# An Antibody Fv on the Helices of a Bacterial Sigma Factor

The surface this binder covers is built from helices and has two characters. One part is oily, lined with isoleucine, phenylalanine and tryptophan. The other is rich in acidic side chains, with a few lysines scattered around both. The target is an RNA polymerase ECF-type sigma factor from bacteria, and the binder is an antibody Fv, a heavy and a light variable domain. Sigma factors help RNA polymerase find its promoters.

Everything here, structures and outcomes alike, comes from a computer model; nothing has been measured in an assay.

Target sequence: MMVNKKEQFIRTIDEHKKIIYKIVNSYCQNKEDRKDLEQEIIIQLWNSFDNYNSDYKYSTWMYRIALNVAISFYRKEKNGLLKMTFIMKNLFLK

Starting binder, heavy and light chains: VH: EVQLQQSGPELVKPGASVKMSCKASGYTSTFYRLHWNKQSHGKSLEWIGYIIASYGGTGYNHKFKGKATLTVDKSSSTAYMDVRTLTSEDSAVYYCGRSRSGTIMYWGQGTTLTVSS VL: DVLMTQTPLSLPVSLGDQASISCRSSQTLSKFSWIHSLEWYLQKPGQSPKLLIYKVSNRASGVPDRFSGSGSGTDFTLKISRVEAEDLGVYYCFQRYFSSFTFGGGTKLEIK

The two are predicted to dock like this:
């Protein structure tokens, strides 16, 4: 076949994986929670990969999904809003 | 010690629905990902789906979409599975399992569902 | 869809024997742990499954050294270097591949 969808997805994630790590590390201090959040982010990115809109960069698409998962996962965190603002500043300024 | 206590056995008629529960007890963290699995008598395990306990996000095996619905009540640390439109093929033991570091580490004792006219 | 073919379905052994159980995936699996995982579980008669091996080769806490996991690509193996009576039961492999979670069909380890 052409470059298969799975290979393309793996390349895309590998190229931009720092976005995921920054969000995971900002929302999770617990090492086990980090792995669980990372797994869920990867699953949700995969589930939405067929619906990727090429009007957006992959980095923007990945950021949006990863942040939505992280916020939903930790919505009741006392400092959730502050963490979200911090993540946005660090992701977009770099 | 983490324990998952599942609700008791169910005997139901075809066409009905059943809602079974999985309650966590133990220390240190809330549930993050809880898997549900089916084991018909004498057969292998089948994965049904998972729920993220902190906010209710789910993922389903497409075979069970529309058949099983997963929910969670965070205040009671209890997850639920509703299985609808029951047939004899739904007779099985159903397990919940809590993942940690992406791996199912803790299993409930199972809930036996018998669908019989 | 990913299928997991587990062989053999039944594995009769004498105590003290080495045992080897195989799982084969219908898809060539990525080497990246963030895409896939492979676990082994033991379900003893009348009990819930218990974790033995996670991420292909890591023993869970309390699992004896006689259990080892290996594999890559499509082929994964669980070995028991010296079978003891407490090892009898049904072994399952369990795989995550992207968003798909799949159990193998099981291998019953039993006495000859």
């Amino acid at each position: 076949m052409m470059v298969n969808k799975k290979e393309q997805f793996i390349r895309t994630i590998d190229e931009h994986k720092k976005i995921i790590y920054k969000i995971v590390n900002s929302y999770c201090q617990n090492k086990e929670d980090r792995k669980d959040l990372e797994q869920e982010i990867i699953i949700q990115l995969w589930n939405s990969f067929d619906n990727y809109n090429s009007d957006y960069k992959y980095s923007t698409w990945m950021y949006r999904i990863a942040l939505n998962v992280a916020i939903s996962f930790y919505r009741k965190e006392k400092n959730g809003l502050l963490k979200m603002t911090f993540i946005m500043k660090n992701l977009f300024l770099k | 010690e983490v324990q998952l206590q599942q609700s008791g056995p169910e005997l139901v008629k075809p066409g009905a629905s059943v809602k079974m529960s999985c309650k966590a007890s133990g220390y240190t963290s809330t549930f993050y990902r809880l898997h549900w699995n089916k084991q018909s008598h004498g057969k292998s395990l089948e994965w049904i789906g998972y729920i993220i306990a902190s906010y209710g996000g789910t993922g389903y095996n497409h075979k069970f979409k529309g058949k099983a619905t997963l929910t969670v009540d965070k205040s009671s640390s209890t997850a639920y599975m509703d299985v609808r439109t029951l047939t004899s093929e739904d007779s099985a033991v159903y397990y919940c399992g809590r993942s940690r570091s992406g791996t199912i580490m803790y299993w409930g004792q199972g809930t036996t569902l018998t669908v019989s006219s | 869809d990913v299928l997991m073919t587990q062989t053999p379905l039944s594995l009769p052994v004498s105590l003290g024997d080495q045992a080897s159980i195989s799982c084969r995936s219908s898809q060539t699996l990525s080497k990246f742990s963030w895409i896939h995982s492979l676990e082994w579980y033991l379900q003893k008669p009348g009990q819930s499954p218990k974790l033995l091996i996670y991420k292909v080769s890591n023993r869970a806490s309390g699992v004896p050294d006689r259990f080892s996991g290996s594999g890559s690509g499509t082929d994964f193996t669980l070995k028991i270097s010296r079978v003891e009576a407490e090892d009898l039961g049904v072994y399952y492999c369990f795989q995550r591949y992207f968003s798909s979670f799949t159990f193998g069909g099981g291998t019953k380890l039993e006495i000859k």

Residues are numbered sequentially along each chain, not by an antibody scheme.

In the starting design, the light chain covers the oily part. Its Phe98 packs against the target's Lys6, Phe9, Ile10 and Trp46, with light Trp34 and Ile35 close by. The heavy chain faces the acids: Arg100 forms a salt bridge with target Glu32, Arg33 pairs with Glu40, and the backbones of Ser101 and Gly102 hydrogen-bond to Asp36. This is the first baseline. Each design below changes two or three residues of the current baseline and replaces it only if it is predicted to bind better.

## Heavy tyrosine 32 to threonine, heavy tyrosine 50 to phenylalanine, light phenylalanine 98 to tyrosine

After these three swaps, the predicted affinity for the target is much lower, and the baseline stays. Heavy Tyr32 had only grazed target Phe73, while heavy Tyr50 hydrogen-bonded to Glu40 and light Phe98 sat among the oily residues. The model finds no dependable pose for the new design, so its contacts can't be read. One plausible factor is that phenylalanine at heavy 50 lacks the hydroxyl needed for a hydrogen bond to Glu40, but the swaps were not tested apart.

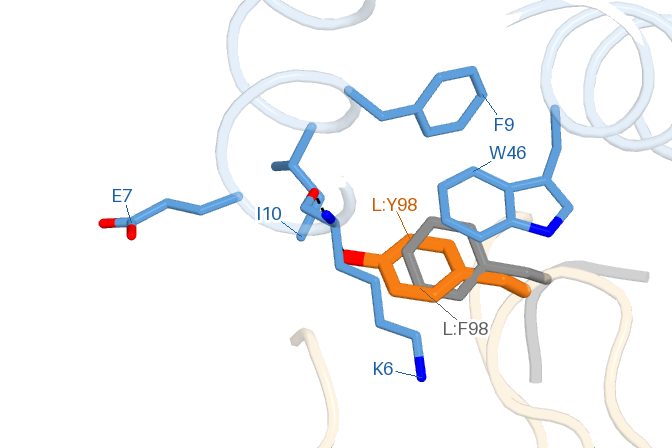
Close-up of light phenylalanine 98 to tyrosine, with the old side chain in gray, the new one in orange and target residues Lys6, Glu7, Phe9, Ile10 and Trp46 in blue. Throughout, dashed lines are the polar contacts of just the one model drawn; a bond that most other predictions lack is treated as absent in the text.

## Heavy tyrosine 55 to tryptophan, light tyrosine 97 to glycine

According to the prediction, this variant binds the target worse than the baseline, which is kept. Heavy Trp55 still packs against target Ser72 and adds Phe73. On the light chain, Tyr97 had covered Lys6, and Gly97 leaves it bare, probably because glycine has no side chain to do the job. Nearby, light Ser99 loses its hydrogen bond to Asn47 and light Ile35 loses Phe9. The gain at heavy 55 does not make up for the whole.

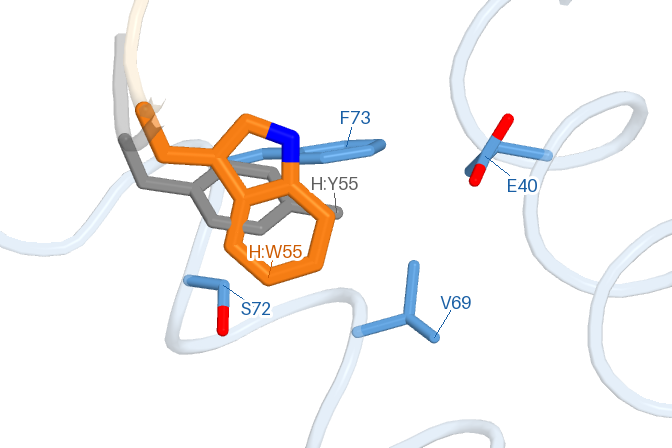
Close-up of heavy tyrosine 55 to tryptophan, with target residues Glu40, Val69, Ser72 and Phe73.

## Heavy serine 99 to tyrosine, heavy glycine 102 to leucine, light phenylalanine 98 to asparagine

In this variant, the interaction with the target is predicted to be greatly weakened, so the baseline stands. Heavy Ser99 had been only loosely near Asp36, heavy Gly102 held Asp36 through its backbone, and light Phe98 filled the oily patch. Again the model settles on no trustworthy pose. Asparagine is polar, and likely a poor match for the patch around Phe9 and Trp46, though the other two swaps may share the blame.

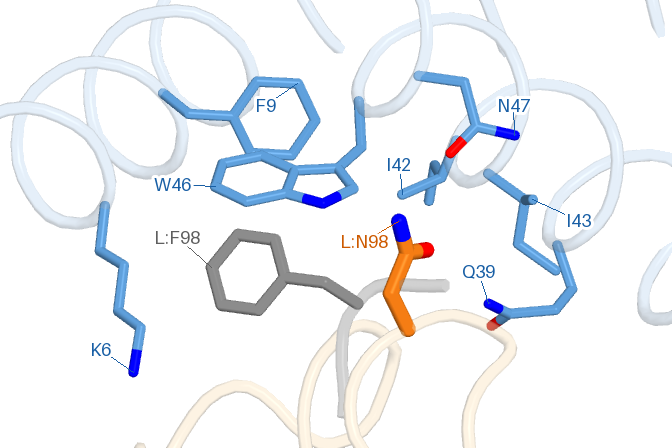
Close-up of light phenylalanine 98 to asparagine, with target residues Lys6, Phe9, Gln39, Ile42, Ile43, Trp46 and Asn47.

## Heavy serine 99 to tyrosine, light isoleucine 35 to lysine, light arginine 96 to lysine

After these swaps, the affinity for the target is predicted to be lower, and the baseline is unchanged. Heavy Tyr99 gains a hydrogen bond to Gln39, and light Lys96 still packs there as Arg96 did. Light Lys35, however, loses the contacts that Ile35 made with Phe9 and Ile10; a charged side chain probably suits those oily neighbors badly. Heavy Arg100 also leaves Glu32 for Asp33 and Asp36, while Gly102 gives up its backbone bond to Asp36.

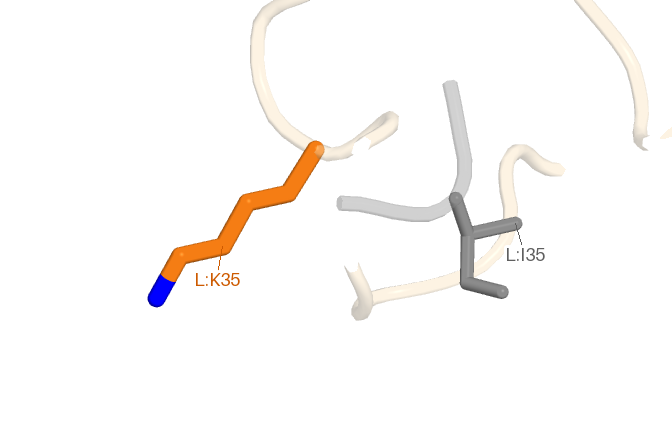
Close-up of light isoleucine 35 to lysine, with the old binder laid onto the new pose and no target residue close enough to be drawn.

## Heavy tyrosine 55 to lysine, heavy serine 99 to tyrosine, heavy serine 101 to tryptophan

The model expects this variant to bind the target worse than the baseline, which carries on. Heavy Lys55 packs on Ser72 much as Tyr55 did, and Tyr99 finds no lasting partner this time. Heavy Trp101 keeps the backbone bond to Asp36 and adds a side-chain hydrogen bond to the backbone of Glu32, but Ser101's packing on Lys35 is gone. Arg100 gains salt bridges with Asp33 and Asp36, while Gly102 loses its bond to Asp36. These mixed contacts don't clearly explain the result.

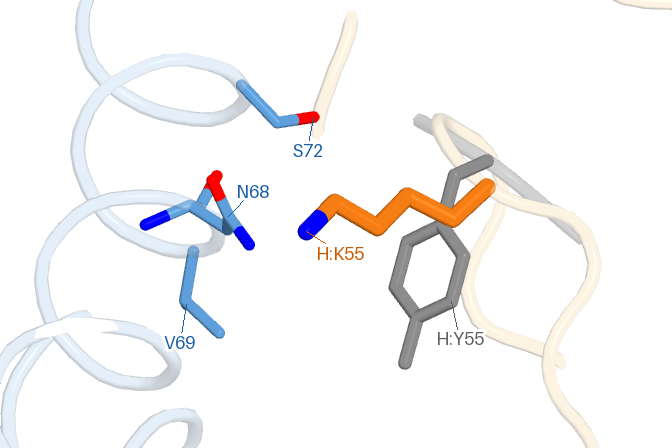
Close-up of heavy tyrosine 55 to lysine, with the old binder laid onto the new pose and target residues Asn68, Val69 and Ser72.

## Heavy tyrosine 32 to histidine, light serine 99 to leucine

In this variant, the predicted interaction with the target is weakened, and the baseline remains. Heavy His32 makes no stable contact. Light Ser99 had hydrogen-bonded to Asn47; Leu99 packs on Ile43 and Trp46 instead. Leucine's side chain cannot form that hydrogen bond, which may cost more than the oily contact returns. The heavy chain shifts too: Arg100 trades Glu32 for Asp33, and Gly102 loses Asp36.

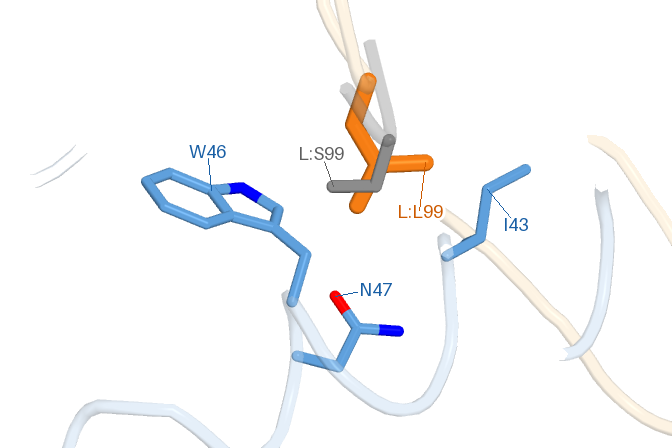
Close-up of light serine 99 to leucine, with target residues Ile43, Trp46 and Asn47.

## Heavy isoleucine 52 to glutamine, heavy tyrosine 55 to arginine

After this pair of swaps, the affinity is predicted to be lower, so the baseline is kept. Heavy Gln52 moves from Glu40 to Phe73. Heavy Arg55 hydrogen-bonds to Ser72, where Tyr55 had only packed, and also reaches Phe73. Arg100 picks up Asp33 and Asp36, but Tyr50 loses its hydrogen bond to Glu40 and Gly102 its bond to Asp36. The contacts alone don't settle why the balance is unfavorable.

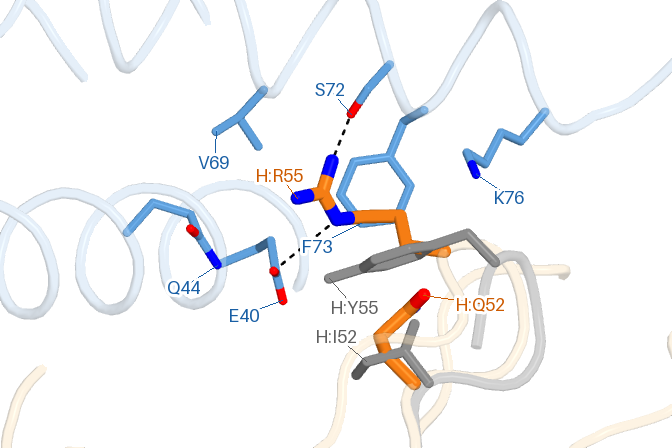
Close-up of heavy tyrosine 55 to arginine and heavy isoleucine 52 to glutamine, with the old binder laid onto the new pose and target residues Glu40, Gln44, Val69, Ser72, Phe73 and Lys76.

## Heavy serine 54 to glycine, light arginine 96 to phenylalanine

By the model's estimate, this variant binds the target about as well as the baseline, which therefore stays. Heavy Gly54 makes a backbone hydrogen bond to Arg75, where Ser54 had little contact with anything. Light Phe96 keeps Arg96's packing on Gln39 and extends to Ile43, a reasonable partner for an oily ring. Arginine's charge does not seem essential here.

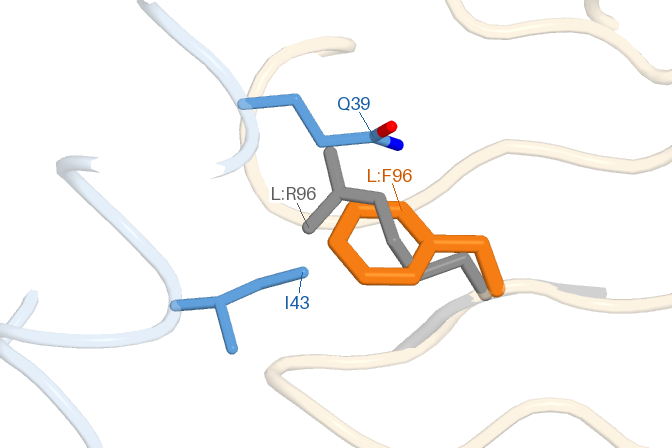
Close-up of light arginine 96 to phenylalanine, with target residues Gln39 and Ile43.

## Heavy arginine 100 to tyrosine, light tyrosine 97 to asparagine

In this variant, the interaction with the target is predicted to be weakened, and the baseline holds. Heavy Tyr100 still packs on Glu32, but it has no positive charge, so the salt bridge disappears. That is a likely part of the loss. Light Asn97 also fails to hold Lys6 as Tyr97 did, so the two effects can't be separated.

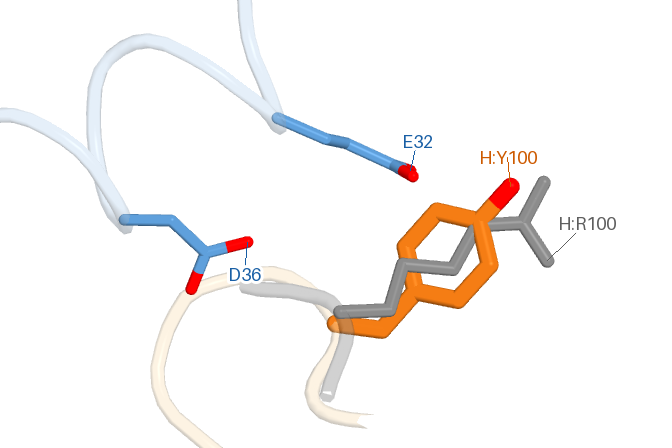
Close-up of heavy arginine 100 to tyrosine, with target residues Glu32 and Asp36.

## Heavy tyrosine 32 to proline, heavy serine 54 to threonine

After these swaps, the predicted affinity is about the same, and the baseline does not change. Heavy Pro32 packs on Phe73, which Tyr32 had only grazed. Heavy Thr54 packs there too, and its side chain hydrogen-bonds to the backbone of Ser72 and Phe73. Why these extra contacts bring no predicted gain is not clear from the structure.

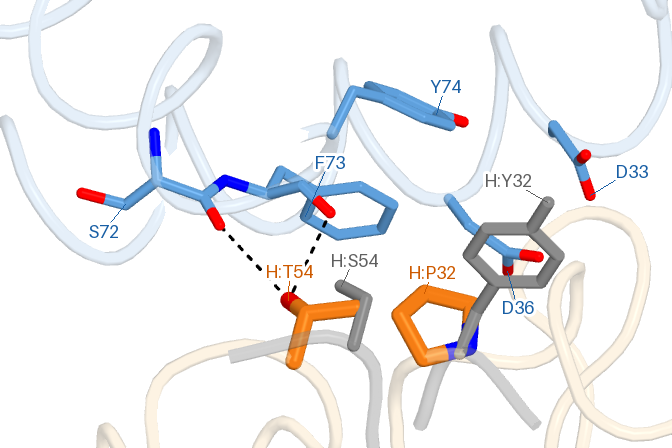
Close-up of heavy serine 54 to threonine and heavy tyrosine 32 to proline, with target residues Asp33, Asp36, Ser72, Phe73 and Tyr74.

## Heavy tyrosine 32 to arginine, light lysine 55 to glycine

According to the prediction, this variant binds the target better than the baseline, and it becomes the new baseline. Heavy Arg32 makes no steady contact yet. Light Lys55 had sat near the target's Lys35, and Gly55 removes that pairing of like charges, which may help. Heavy Ser99 now hydrogen-bonds to Asp36, although light Trp34 gives up Ile10. Neither swap was tested alone.

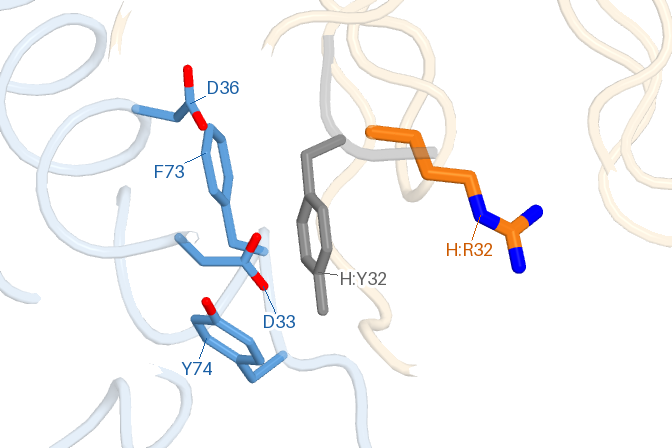
Close-up of heavy tyrosine 32 to arginine, with target residues Asp33, Asp36, Phe73 and Tyr74.

## Heavy tyrosine 55 to asparagine, heavy serine 99 to threonine

In this variant, the interaction with the target is predicted to be strengthened, so it takes over as the baseline. Heavy Tyr55 had packed on Ser72 and Phe73. Asn55 gives up Phe73 but hydrogen-bonds to Ser72, both side chain and backbone. A small polar residue seems to suit this serine. Heavy Thr99 keeps Ser99's hydrogen bond to Asp36.

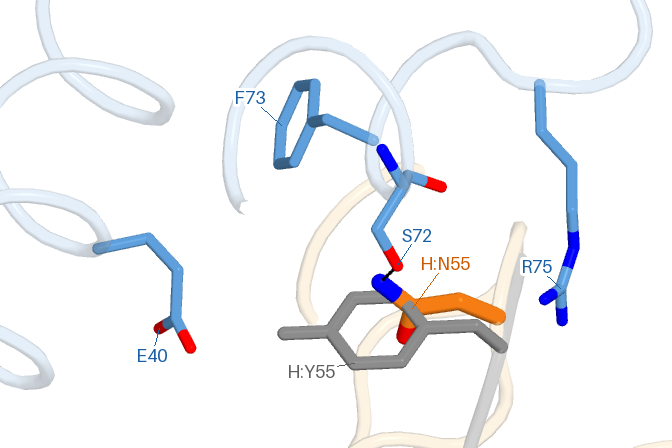
Close-up of heavy tyrosine 55 to asparagine, with target residues Glu40, Ser72, Phe73 and Arg75.

## Heavy arginine 33 to histidine, light glutamine 27 to arginine

After these swaps, the affinity is predicted to be much lower, and the baseline stays. Heavy His33 keeps the hydrogen bond to Gln39 and even adds one to Glu40, so its own contacts don't explain the drop. Light Gln27 had lain near Lys6; Arg27 finds no steady partner, perhaps because both residues are positive. Heavy Ser54 also loses its hydrogen bond to the backbone of Phe73.

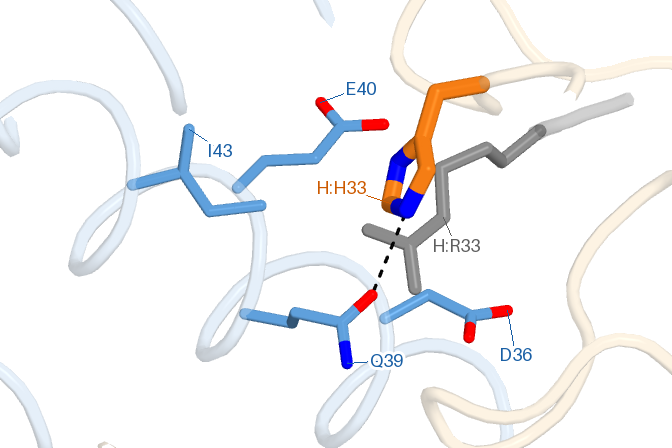
Close-up of heavy arginine 33 to histidine, with target residues Asp36, Gln39, Glu40 and Ile43.

## Heavy asparagine 55 to tryptophan, light tryptophan 34 to arginine, light phenylalanine 98 to arginine

The model predicts that this variant binds the target far worse than the baseline, which is retained. Light Trp34 had packed against Ile13, Ile20, Tyr21 and Ile42 while hydrogen-bonding to Glu38, and light Phe98 lay beside it in the oily patch. No reliable pose emerges once both are arginine. Two positive charges among oily residues are a likely problem, though losing heavy Asn55 may add to it.

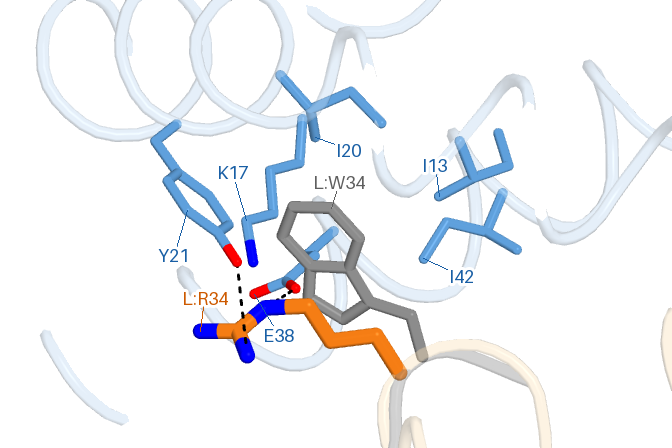
Close-up of light tryptophan 34 to arginine, with target residues Ile13, Lys17, Ile20, Tyr21, Glu38 and Ile42.

## Heavy phenylalanine 31 to isoleucine, heavy isoleucine 52 to valine, light phenylalanine 98 to leucine

In this variant, the predicted interaction with the target is strengthened, and it becomes the baseline. Heavy Phe31 had no steady contact; Ile31 packs against Leu37 and Phe73, a natural match for an oily side chain, and against Asp33, Asp36 and Glu40. Heavy Val52 keeps Glu40 but drops Phe73. Light Leu98 keeps Lys6, Phe9 and Trp46 and drops Ile10. Nearby, heavy Ser29 and Thr30 gain hydrogen bonds to Asp33 and Glu77. The three swaps share the credit.

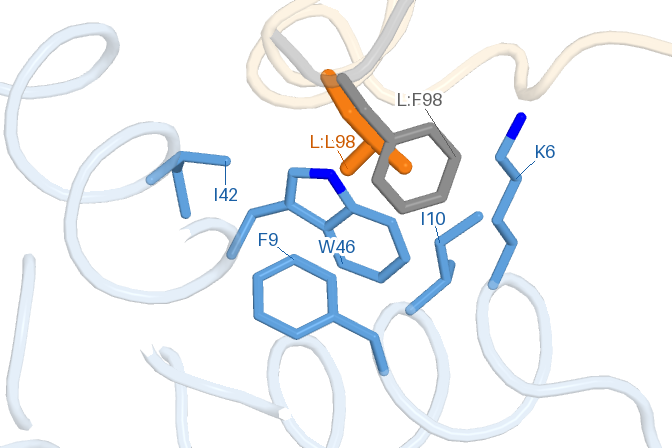
Close-up of light phenylalanine 98 to leucine, with target residues Lys6, Phe9, Ile10, Ile42 and Trp46.

## The best design

That last design is the overall best, predicted to bind far better than the start. It carries heavy Ile31, Arg32, Val52, Asn55 and Thr99, and light Gly55 and Leu98. In its final modelled pose, heavy Arg32 forms salt bridges with Glu32 and Asp33, and heavy Asn55 hydrogen-bonds to Glu40.

Final binder, heavy and light chains: VH: EVQLQQSGPELVKPGASVKMSCKASGYTSTIRRLHWNKQSHGKSLEWIGYIVASNGGTGYNHKFKGKATLTVDKSSSTAYMDVRTLTSEDSAVYYCGRTRSGTIMYWGQGTTLTVSS VL: DVLMTQTPLSLPVSLGDQASISCRSSQTLSKFSWIHSLEWYLQKPGQSPKLLIYGVSNRASGVPDRFSGSGSGTDFTLKISRVEAEDLGVYYCFQRYLSSFTFGGGTKLEIK

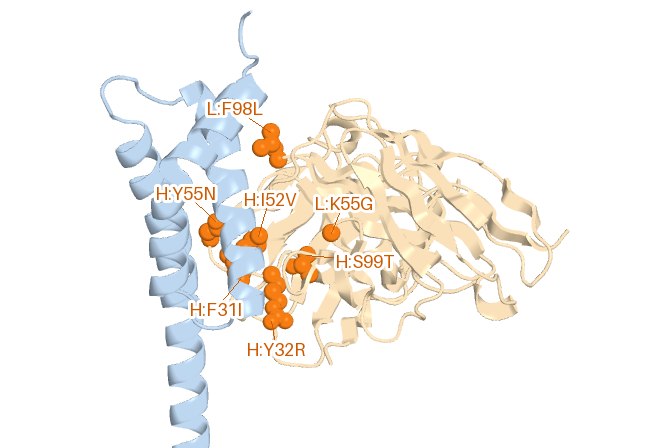
The whole final complex, with the target in pale blue, the binder in pale orange and the side chains that differ from the start as orange spheres.

## What this target wants from a binder

The predictions favor a light chain that stays oily where the target is oily. Position 98 wants phenylalanine or leucine; tyrosine, asparagine and arginine there all came in designs that fared far worse. Tryptophan 34 and isoleucine 35 look worth keeping, and a positive charge at either is best avoided. Tyrosine 97 covers Lys6, and serine 99 reaches Asn47. Position 96 seems more forgiving.

The heavy chain should meet the acids with positive charge and hydrogen bonds. Arginine 100 answers Glu32, and arginine 32 ends up beside Glu32 and Asp33. Arginine 33 also looks worth keeping. At position 99, a small hydroxyl side chain suits Asp36, while tyrosine appeared only in losing designs. At 55, asparagine is favored over tryptophan, lysine or arginine, and at 31 isoleucine finds oily neighbors.

Extra positive charge near the target's lysines looks unwise, as light positions 27 and 55 suggest. Since every design changed several residues at once, these are leanings rather than rules, and single swaps would be the way to test them.